# Side-chain replacements in a minibinder against Cmr5

The target is Cmr5, a protein associated with the CRISPR type III-B/RAMP module, from a Thermoprotei archaeon. Its largely helical site mixes aromatic and aliphatic side chains with many charged ones, so a binder must cover greasy surface while finding partners for nearby charges. The starting design is an acidic, helical minibinder of 73 residues.

Target sequence: MSRPLIRMIEREEKGINIKENVKEIALLLSNYLDYFTPERYTYTKHGIMGPVGKLLGAMEGMRFKSKEALLGYIINIHNNTSLTKISPEAEKLLEDALDKLISLRSKVSDRTWLRIIRELDYAVYFNRISIILEKVEKKKQSEGE

Starting binder: DDDDDDDEEEEEEIEELMEALDEVREEMRELLDENLEEILEEGDEELIERARDLARRFRRYKSAFDDLERRLQ

Co-folded model of the target and the binder:
């Protein structure tokens, strides 16, 4: 018997390239986070993910009345915790990510959906880590000379 | 009658890599929940190196996971 078909279906469900979709959405969310600049991350109760953690949590359970309501909720968190109010560019990044997530939800099973949310969390989180470590390294180079 | 053994080994390896990815993500969260500002503002070398090690481990496990999935196509 060949390898289990279930794993291939979960990865490439119904002709959908899950890896490419996760990459695209993670990039939008990561680019949004460049605009999220709180005074201290530990005071926000959102950490380095900012409002993106709440966005992914809401998408996981589909717990929102509409796209517009969820977007407004996320924007409100941004405006109450970031030093700068959300810009039109940052808002568009969030909206584009939400559009792709809503479209993708209807095309995959519940199990695949949970996998997608998990992979998005990993991709965005570790991208933020890479940025933090790069900034720390640059700071050390300018000081260590 | 022997084909099932090969599938079980590969399935087990995939599960182990997924668990390793989960563990690294959780370790990083715990590290950062308590130490992010010390890393960002004070440049604590021990905390930075722990974060770098976790990031390298994540990339290694993710690469291994991706390679295994490609071979199973």
């Amino acid at each position: 018997m060949s390898r289990p078909l279930i794993r291939m279906i979960e990865r490439e469900e119904k002709g959908i390239n899950i890896k490419e979709n996760v990459k695209e959405i993670a990039l939008l969310l990561s680019n949004y986070l460049d605009y999220f600049t709180p005074e201290r991350y530990t005071y926000t109760k959102h950490g380095i993910m900012g409002p993106v953690g709440k966005l992914l949590g809401a998408m996981e359970g589909m717990r929102f009345k509409s796209k517009e309501a969820l977007l407004g909720y996320i924007i409100n968190i941004h405006n109450n915790t970031s030093l700068t109010k959300i810009s039109p560019e940052a808002e568009k990044l969030l909206e584009d990510a939400l559009d792709k997530l809503i479209s993708l939800r209807s095309k995959v099973s519940d199990r695949t959906w949970l996998r997608i949310i998990r992979e998005l969390d990993y991709a965005v989180y570790f991208n933020r880590i890479s940025i933090i470590l790069e900034k720390v390294e640059k700071k050390k180079q300018s000081e260590g000379e | 009658d022997d084909d099932d053994d090969d599938d079980e080994e590969e399935e087990e390896e995939i599960e182990e890599l997924m668990e390793a990815l989960d563990e690294v993500r959780e370790e990083m969260r715990e590290l950062l929940d308590e130490n992010l500002e010390e890393i960002l503002e004070e440049g604590d070398e021990e905390l930075i190196e722990r974060a770098r090690d976790l990031a390298r481990r994540f990339r290694r496990y993710k690469s291994a996971f991706d390679d295994l999935e490609r071979r199973l196509q």

All structures and outcomes here are computed, and none has been tested experimentally. Each mutant is made from and compared with the baseline, the best design up to that point. Replacements are always in the binder, and target residues are identified as such.

## D7P and I48K

Binder D7 hydrogen-bonds to the backbone of target R3 and rests against P4, while binder I48, in helix 3, contacts target V136. Replacing both is predicted to be severely damaging. No reliable binding mode emerges. Proline may disturb helix 1, or lysine may bring charge into a nonpolar contact.

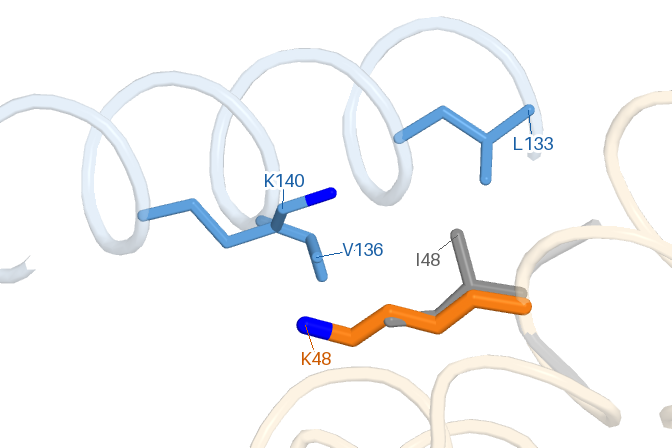
Binder I48K, with the mutant laid onto the earlier pose, shows the old side chain in gray, the new in orange and target L133, V136 and K140 in blue. Only one of the repeated predictions is pictured each time, with dashes for its possible hydrogen bonds; the text follows the consensus of the predictions, so the two can differ.

## R59A

Binder R59 only grazes target S130. Its truncation is predicted to be tolerated, with no real gain, and the baseline stands. Alanine makes no lasting contact, and binder E37 loses its contacts with target R40 and Y41. The arginine seems to contribute little in this pose.

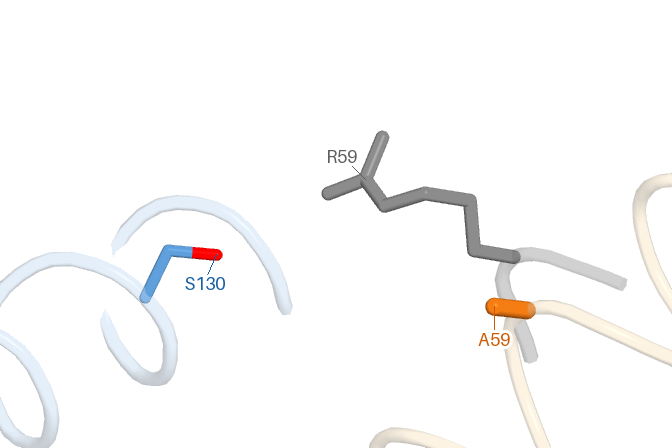
Binder R59A is shown with target S130.

## L21T, E41W and R59K

Binder L21 lies against target Y122, the backbone of binder E41 hydrogen-bonds to target K139, and binder R59 skims target S130. The mutant is expected to be a far weaker binder. It cannot be placed with confidence. Threonine, smaller and more polar than leucine, may cover the tyrosine poorly, although the other replacements could also be responsible.

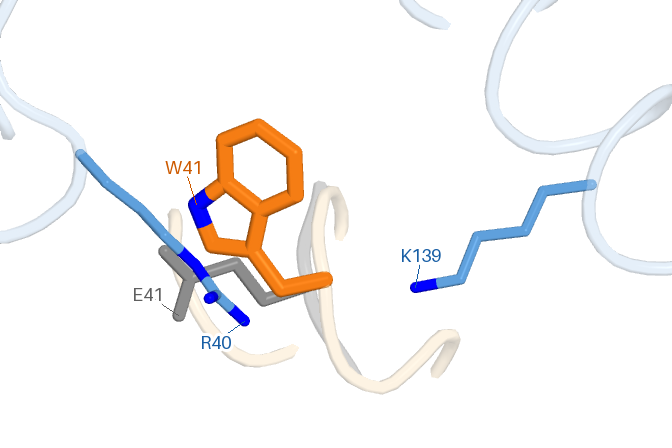
Binder E41W is shown with target R40 and K139.

## M18V

Binder M18, in helix 1, leans on target R118. Valine here is predicted to stabilize the complex, and the mutant becomes the baseline. V18 meets target M8, binder K62 gains a salt bridge to target E119, and binder R52 no longer sits close to the like-charged target K140. The shorter side chain may let the binder settle with better charge pairing.

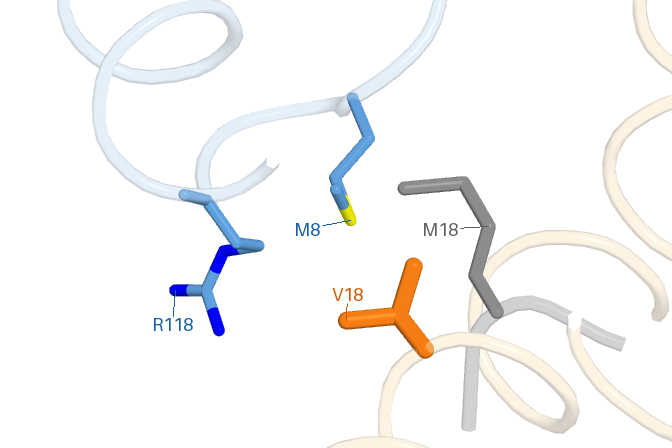
Binder M18V is shown with target M8 and R118.

## D7E and G43I

In this baseline binder D7 has no stable contact, and binder G43, in a loop, hydrogen-bonds through its backbone to target K140. The pair is predicted to destabilize the complex greatly and is discarded. Neither new residue engages the target. Binder E41 loses its backbone bond to target K139, and binder E42 comes near target E143, another acid. The loop may need a conformation that isoleucine adopts less readily than glycine.

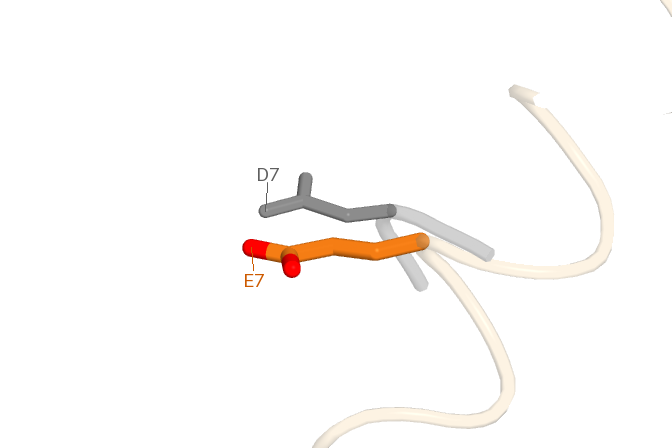
Binder D7E is shown with the old binder laid onto the new pose and no target residue near enough to draw.

## M28F

Binder M28, in helix 1, fits against target Y125, F126 and I129. A much weaker binder is expected with phenylalanine, so methionine stays. The ring reaches the same residues, but the binder shifts, and its R25 and L36 lose contact with target F126 and I48, respectively. This patch probably accommodates a flexible chain better than a rigid ring.

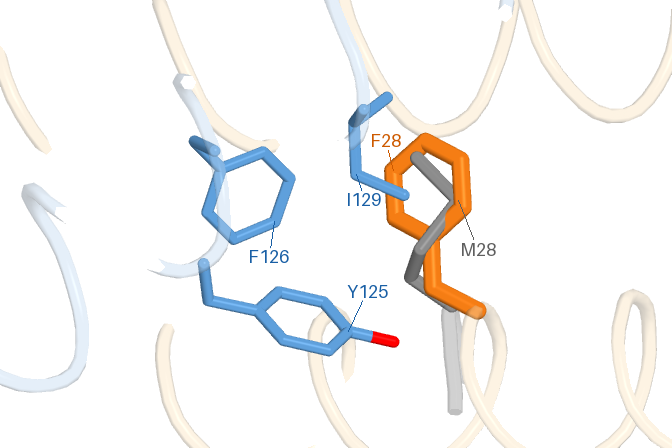
Binder M28F is shown with target Y125, F126 and I129.

## E11I and R29I

Binder E11 forms a salt bridge with target R7, and the backbone of binder R29 hydrogen-bonds to target Y125. The two isoleucines are predicted to be highly damaging and are not kept. I11 touches target R3 and I6, while I29 retains the backbone bond and lies against target K45 and Y125. These additions apparently cannot offset the loss of the salt bridge and of binder L21's contact with target Y122.

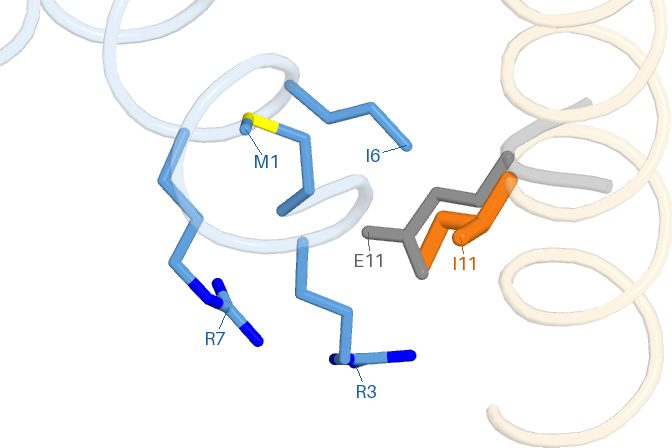
Binder E11I is shown with target M1, R3, I6 and R7.

## L21V and V24L

Binder L21 contacts target Y122, and binder V24 brushes target F126. Exchanging their side chains is predicted to destabilize the complex severely, leaving the baseline unchanged. No dependable pose is found. Since the composition is the same, the placement of bulk along helix 1 seems to matter.

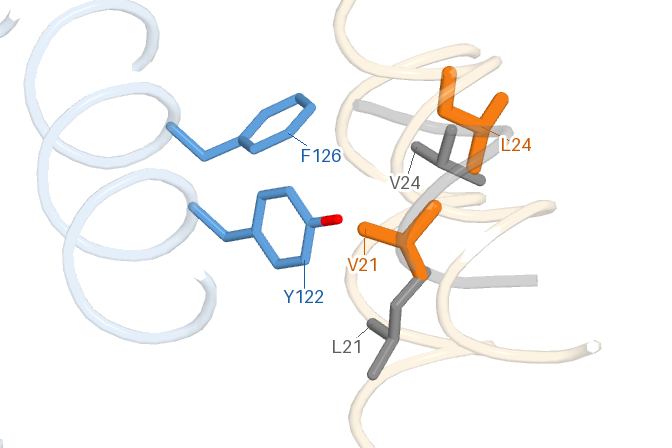
Binder L21V and V24L are shown with target Y122 and F126.

## L36G and E69D

Binder L36, in the loop after helix 1, touches target Y41 and I48. Binder E69, in helix 3, contacts target I9 and forms salt bridges with K19 and R115. Together the replacements are predicted to be advantageous, and both enter the baseline.

G36 only skims target Y43, and D69 keeps the bridge to target R115. The pose shifts, bringing binder R25, R29 and D33 against target Y122, Y125 and G47, respectively, at the cost of some earlier contacts. A more flexible loop may permit this reseating, but neither replacement is examined alone.

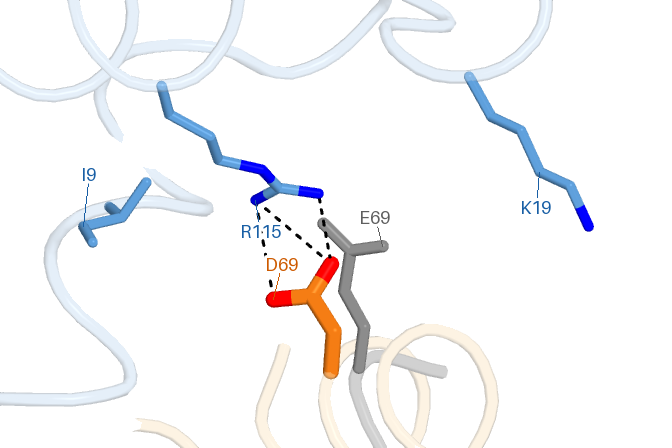
Binder E69D is shown with target I9, K19 and R115.

## D4N

Binder D4, near the N-terminus, has no persistent partner on the target. Asparagine is predicted to be tolerated without benefit and is not adopted. It also stays unengaged, suggesting that this charge matters little.

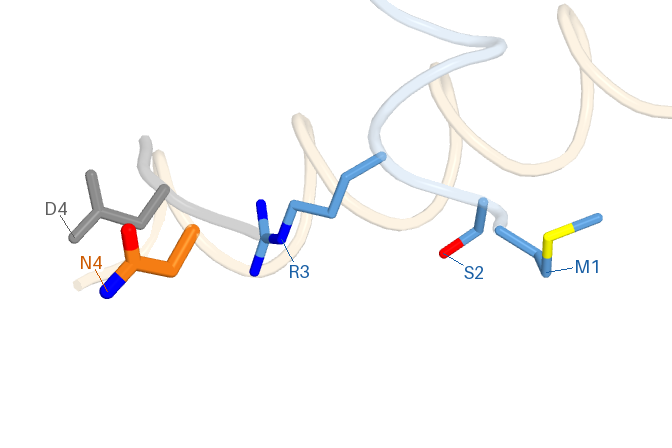
Binder D4N is shown with target M1, S2 and R3.

## L31F

Binder L31 makes only glancing contact with target I129. The mutant is expected to be a weaker binder, and leucine is retained. Phenylalanine meets target I129 more fully, but binder E41 loses contact with target I132. The extra bulk may hold helix 2 away.

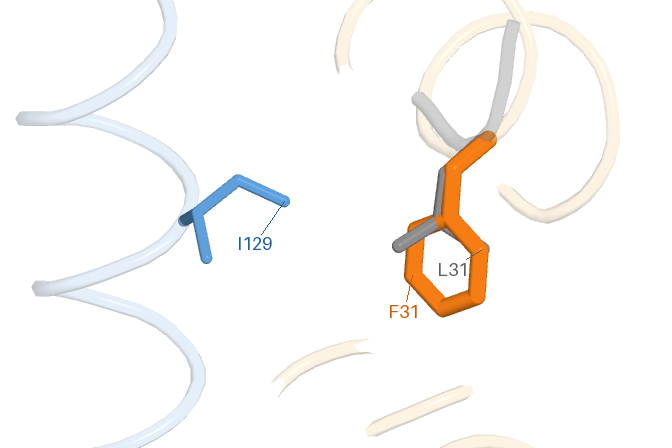
Binder L31F is shown with target I129.

## M28F, R52E and R59M

Binder M28 covers target Y125, F126 and I129, and binder R59 now touches target F126. Binder R52 contacts target L133 and pairs with E137, although it is again near target K140. This combination is predicted to be very damaging and is dropped. It yields no trustworthy pose. M28F, unfavorable alone in an earlier baseline, could suffice to explain this, and E52 may also repel target E137.

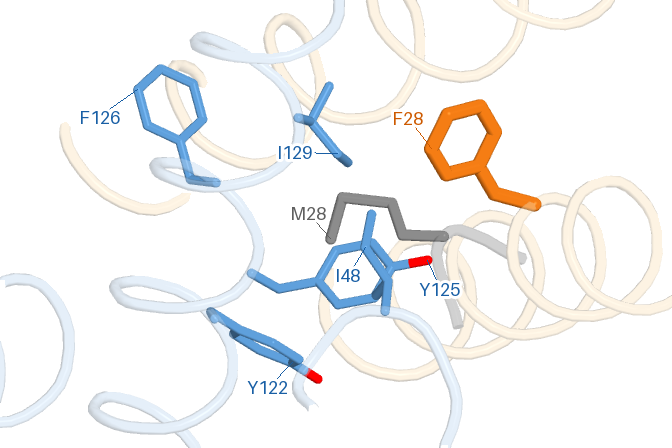
Binder M28F is shown with target I48, Y122, Y125, F126 and I129.

## I14M, R29Q and F65Y

Binder I14 has no lasting contact, binder R29 rests on target Y125, and binder F65, in helix 3, lies against target R115. A stronger binder is expected from these replacements, and all are carried forward. M14 remains unengaged, Q29 keeps the contact with target Y125, and Y65 hydrogen-bonds to target E119. Binder E34 gains a backbone bond to target R40, while binder D22 loses its salt bridge to target R118. The new hydroxyl is a plausible source of the gain, though its effect is not isolated.

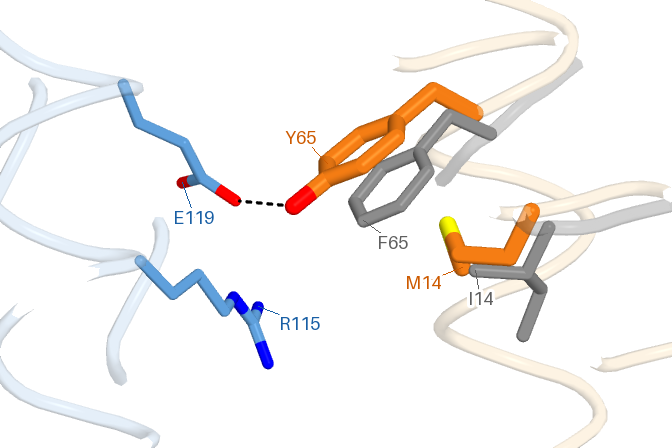
Binder F65Y and I14M are shown with target R115 and E119.

## D33S, E37R and E45K

Binder D33 touches target G47 and hydrogen-bonds to the backbone of target I48. Binder E37, in helix 2, lies against target I48, R128 and I132, forming a salt bridge with the arginine. Binder E45 is free. The mutant is predicted to destabilize the complex sharply and is set aside.

In a shifted pose, S33 meets target T44, R37 hydrogen-bonds to target Y41, and K45 grazes target K140. Helix 1 loses contacts with target Y122, Y125 and F126. Removing acids and adding bases probably suits this lysine- and arginine-rich region poorly.

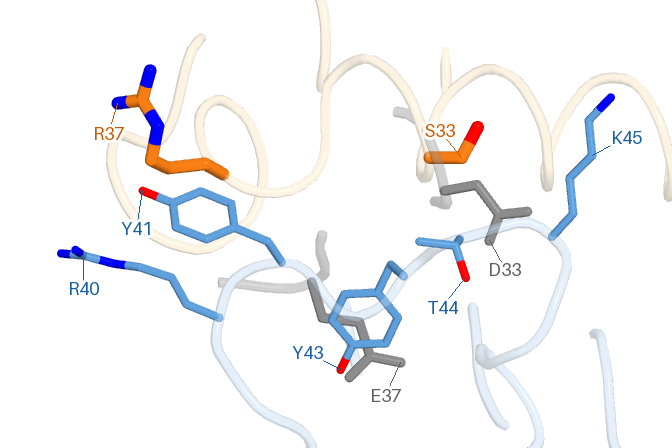
Binder E37R and D33S are shown with target R40, Y41, Y43, T44 and K45, the old binder laid onto the new pose.

## L21M, E45D and F58I

Binder L21 contacts target Y122, binder F58 contacts both target Y122 and F126, and binder E45 has no steady partner. The mutant is expected to bind far more weakly and is not retained. Its placement on the target is uncertain. Reshaping two side chains around target Y122 at once may undo the aromatic packing.

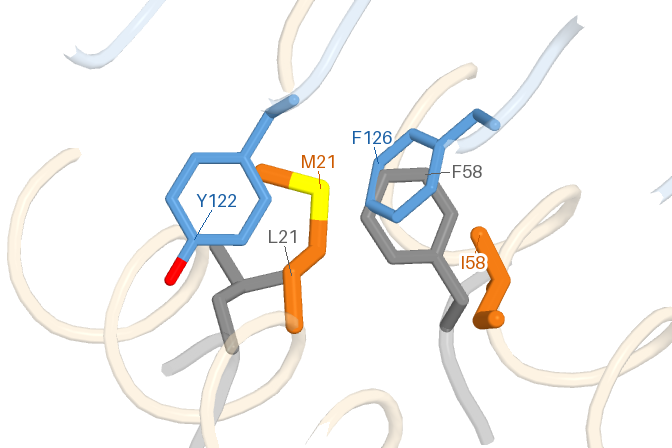
Binder F58I and L21M are shown with target Y122 and F126.

## E41D

Binder E41 now forms a salt bridge with target K135. Shortening it is predicted to be tolerated, with essentially no change, so the baseline stands. D41 loses the bridge, but binder I39 gains contact with target I132, and binder L40 with target K135 and V136. This packing may compensate.

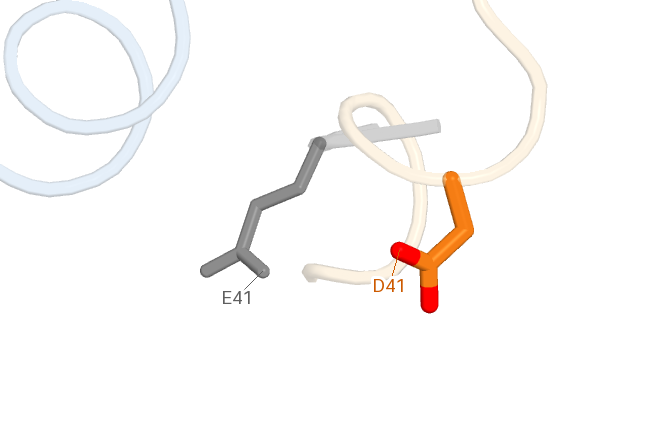
Binder E41D is shown with the old binder laid onto the new pose and no target residue near enough to draw.

## The final design and what the site favors

The best design carries I14M, M18V, R29Q, L36G, F65Y and E69D. Its interface is modelled with confidence, and it is expected to be a far stronger binder than the starting design.

Final binder: DDDDDDDEEEEEEMEELVEALDEVREEMQELLDENGEEILEEGDEELIERARDLARRFRRYKSAYDDLDRRLQ

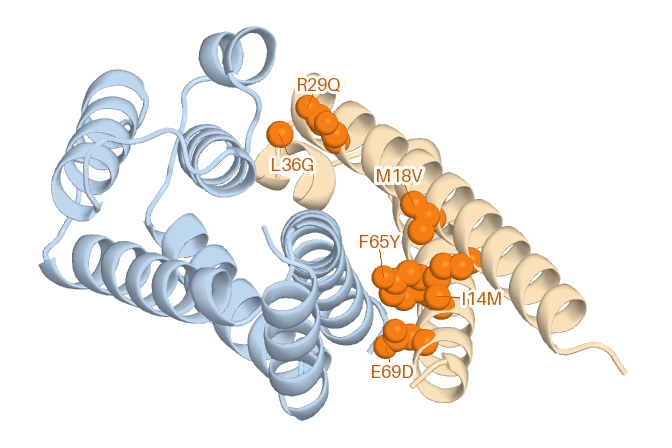
The final complex is shown with the target in pale blue, the binder in pale orange and the side chains that differ from the start as orange spheres.

The predictions favor a closely fitted nonpolar center, with binder L21, M28, L32 and F58 covering target Y122, Y125, F126 and I129. Binder L40 and I48 extend the cover to target I132 and V136. Valine is preferred to methionine at binder position 18, beside target R118.

Around this center, the favored design matches polar partners. Binder R25 pairs with target D121, and binder E37, D66 and D69 with target R128, K19 and R115, respectively. Binder D33 and Y65 hydrogen-bond to the target I48 backbone and E119. Glycine at binder position 36 is favored in combination with D69, while positions 4, 41 and 59 each tolerate a smaller or uncharged residue.

The clearest thing to avoid is phenylalanine at binder position 28 or 31. Replacing binder L21 or F58, or turning binder D33 and E37 neutral or basic, is also disfavored, although that evidence comes only from combined replacements.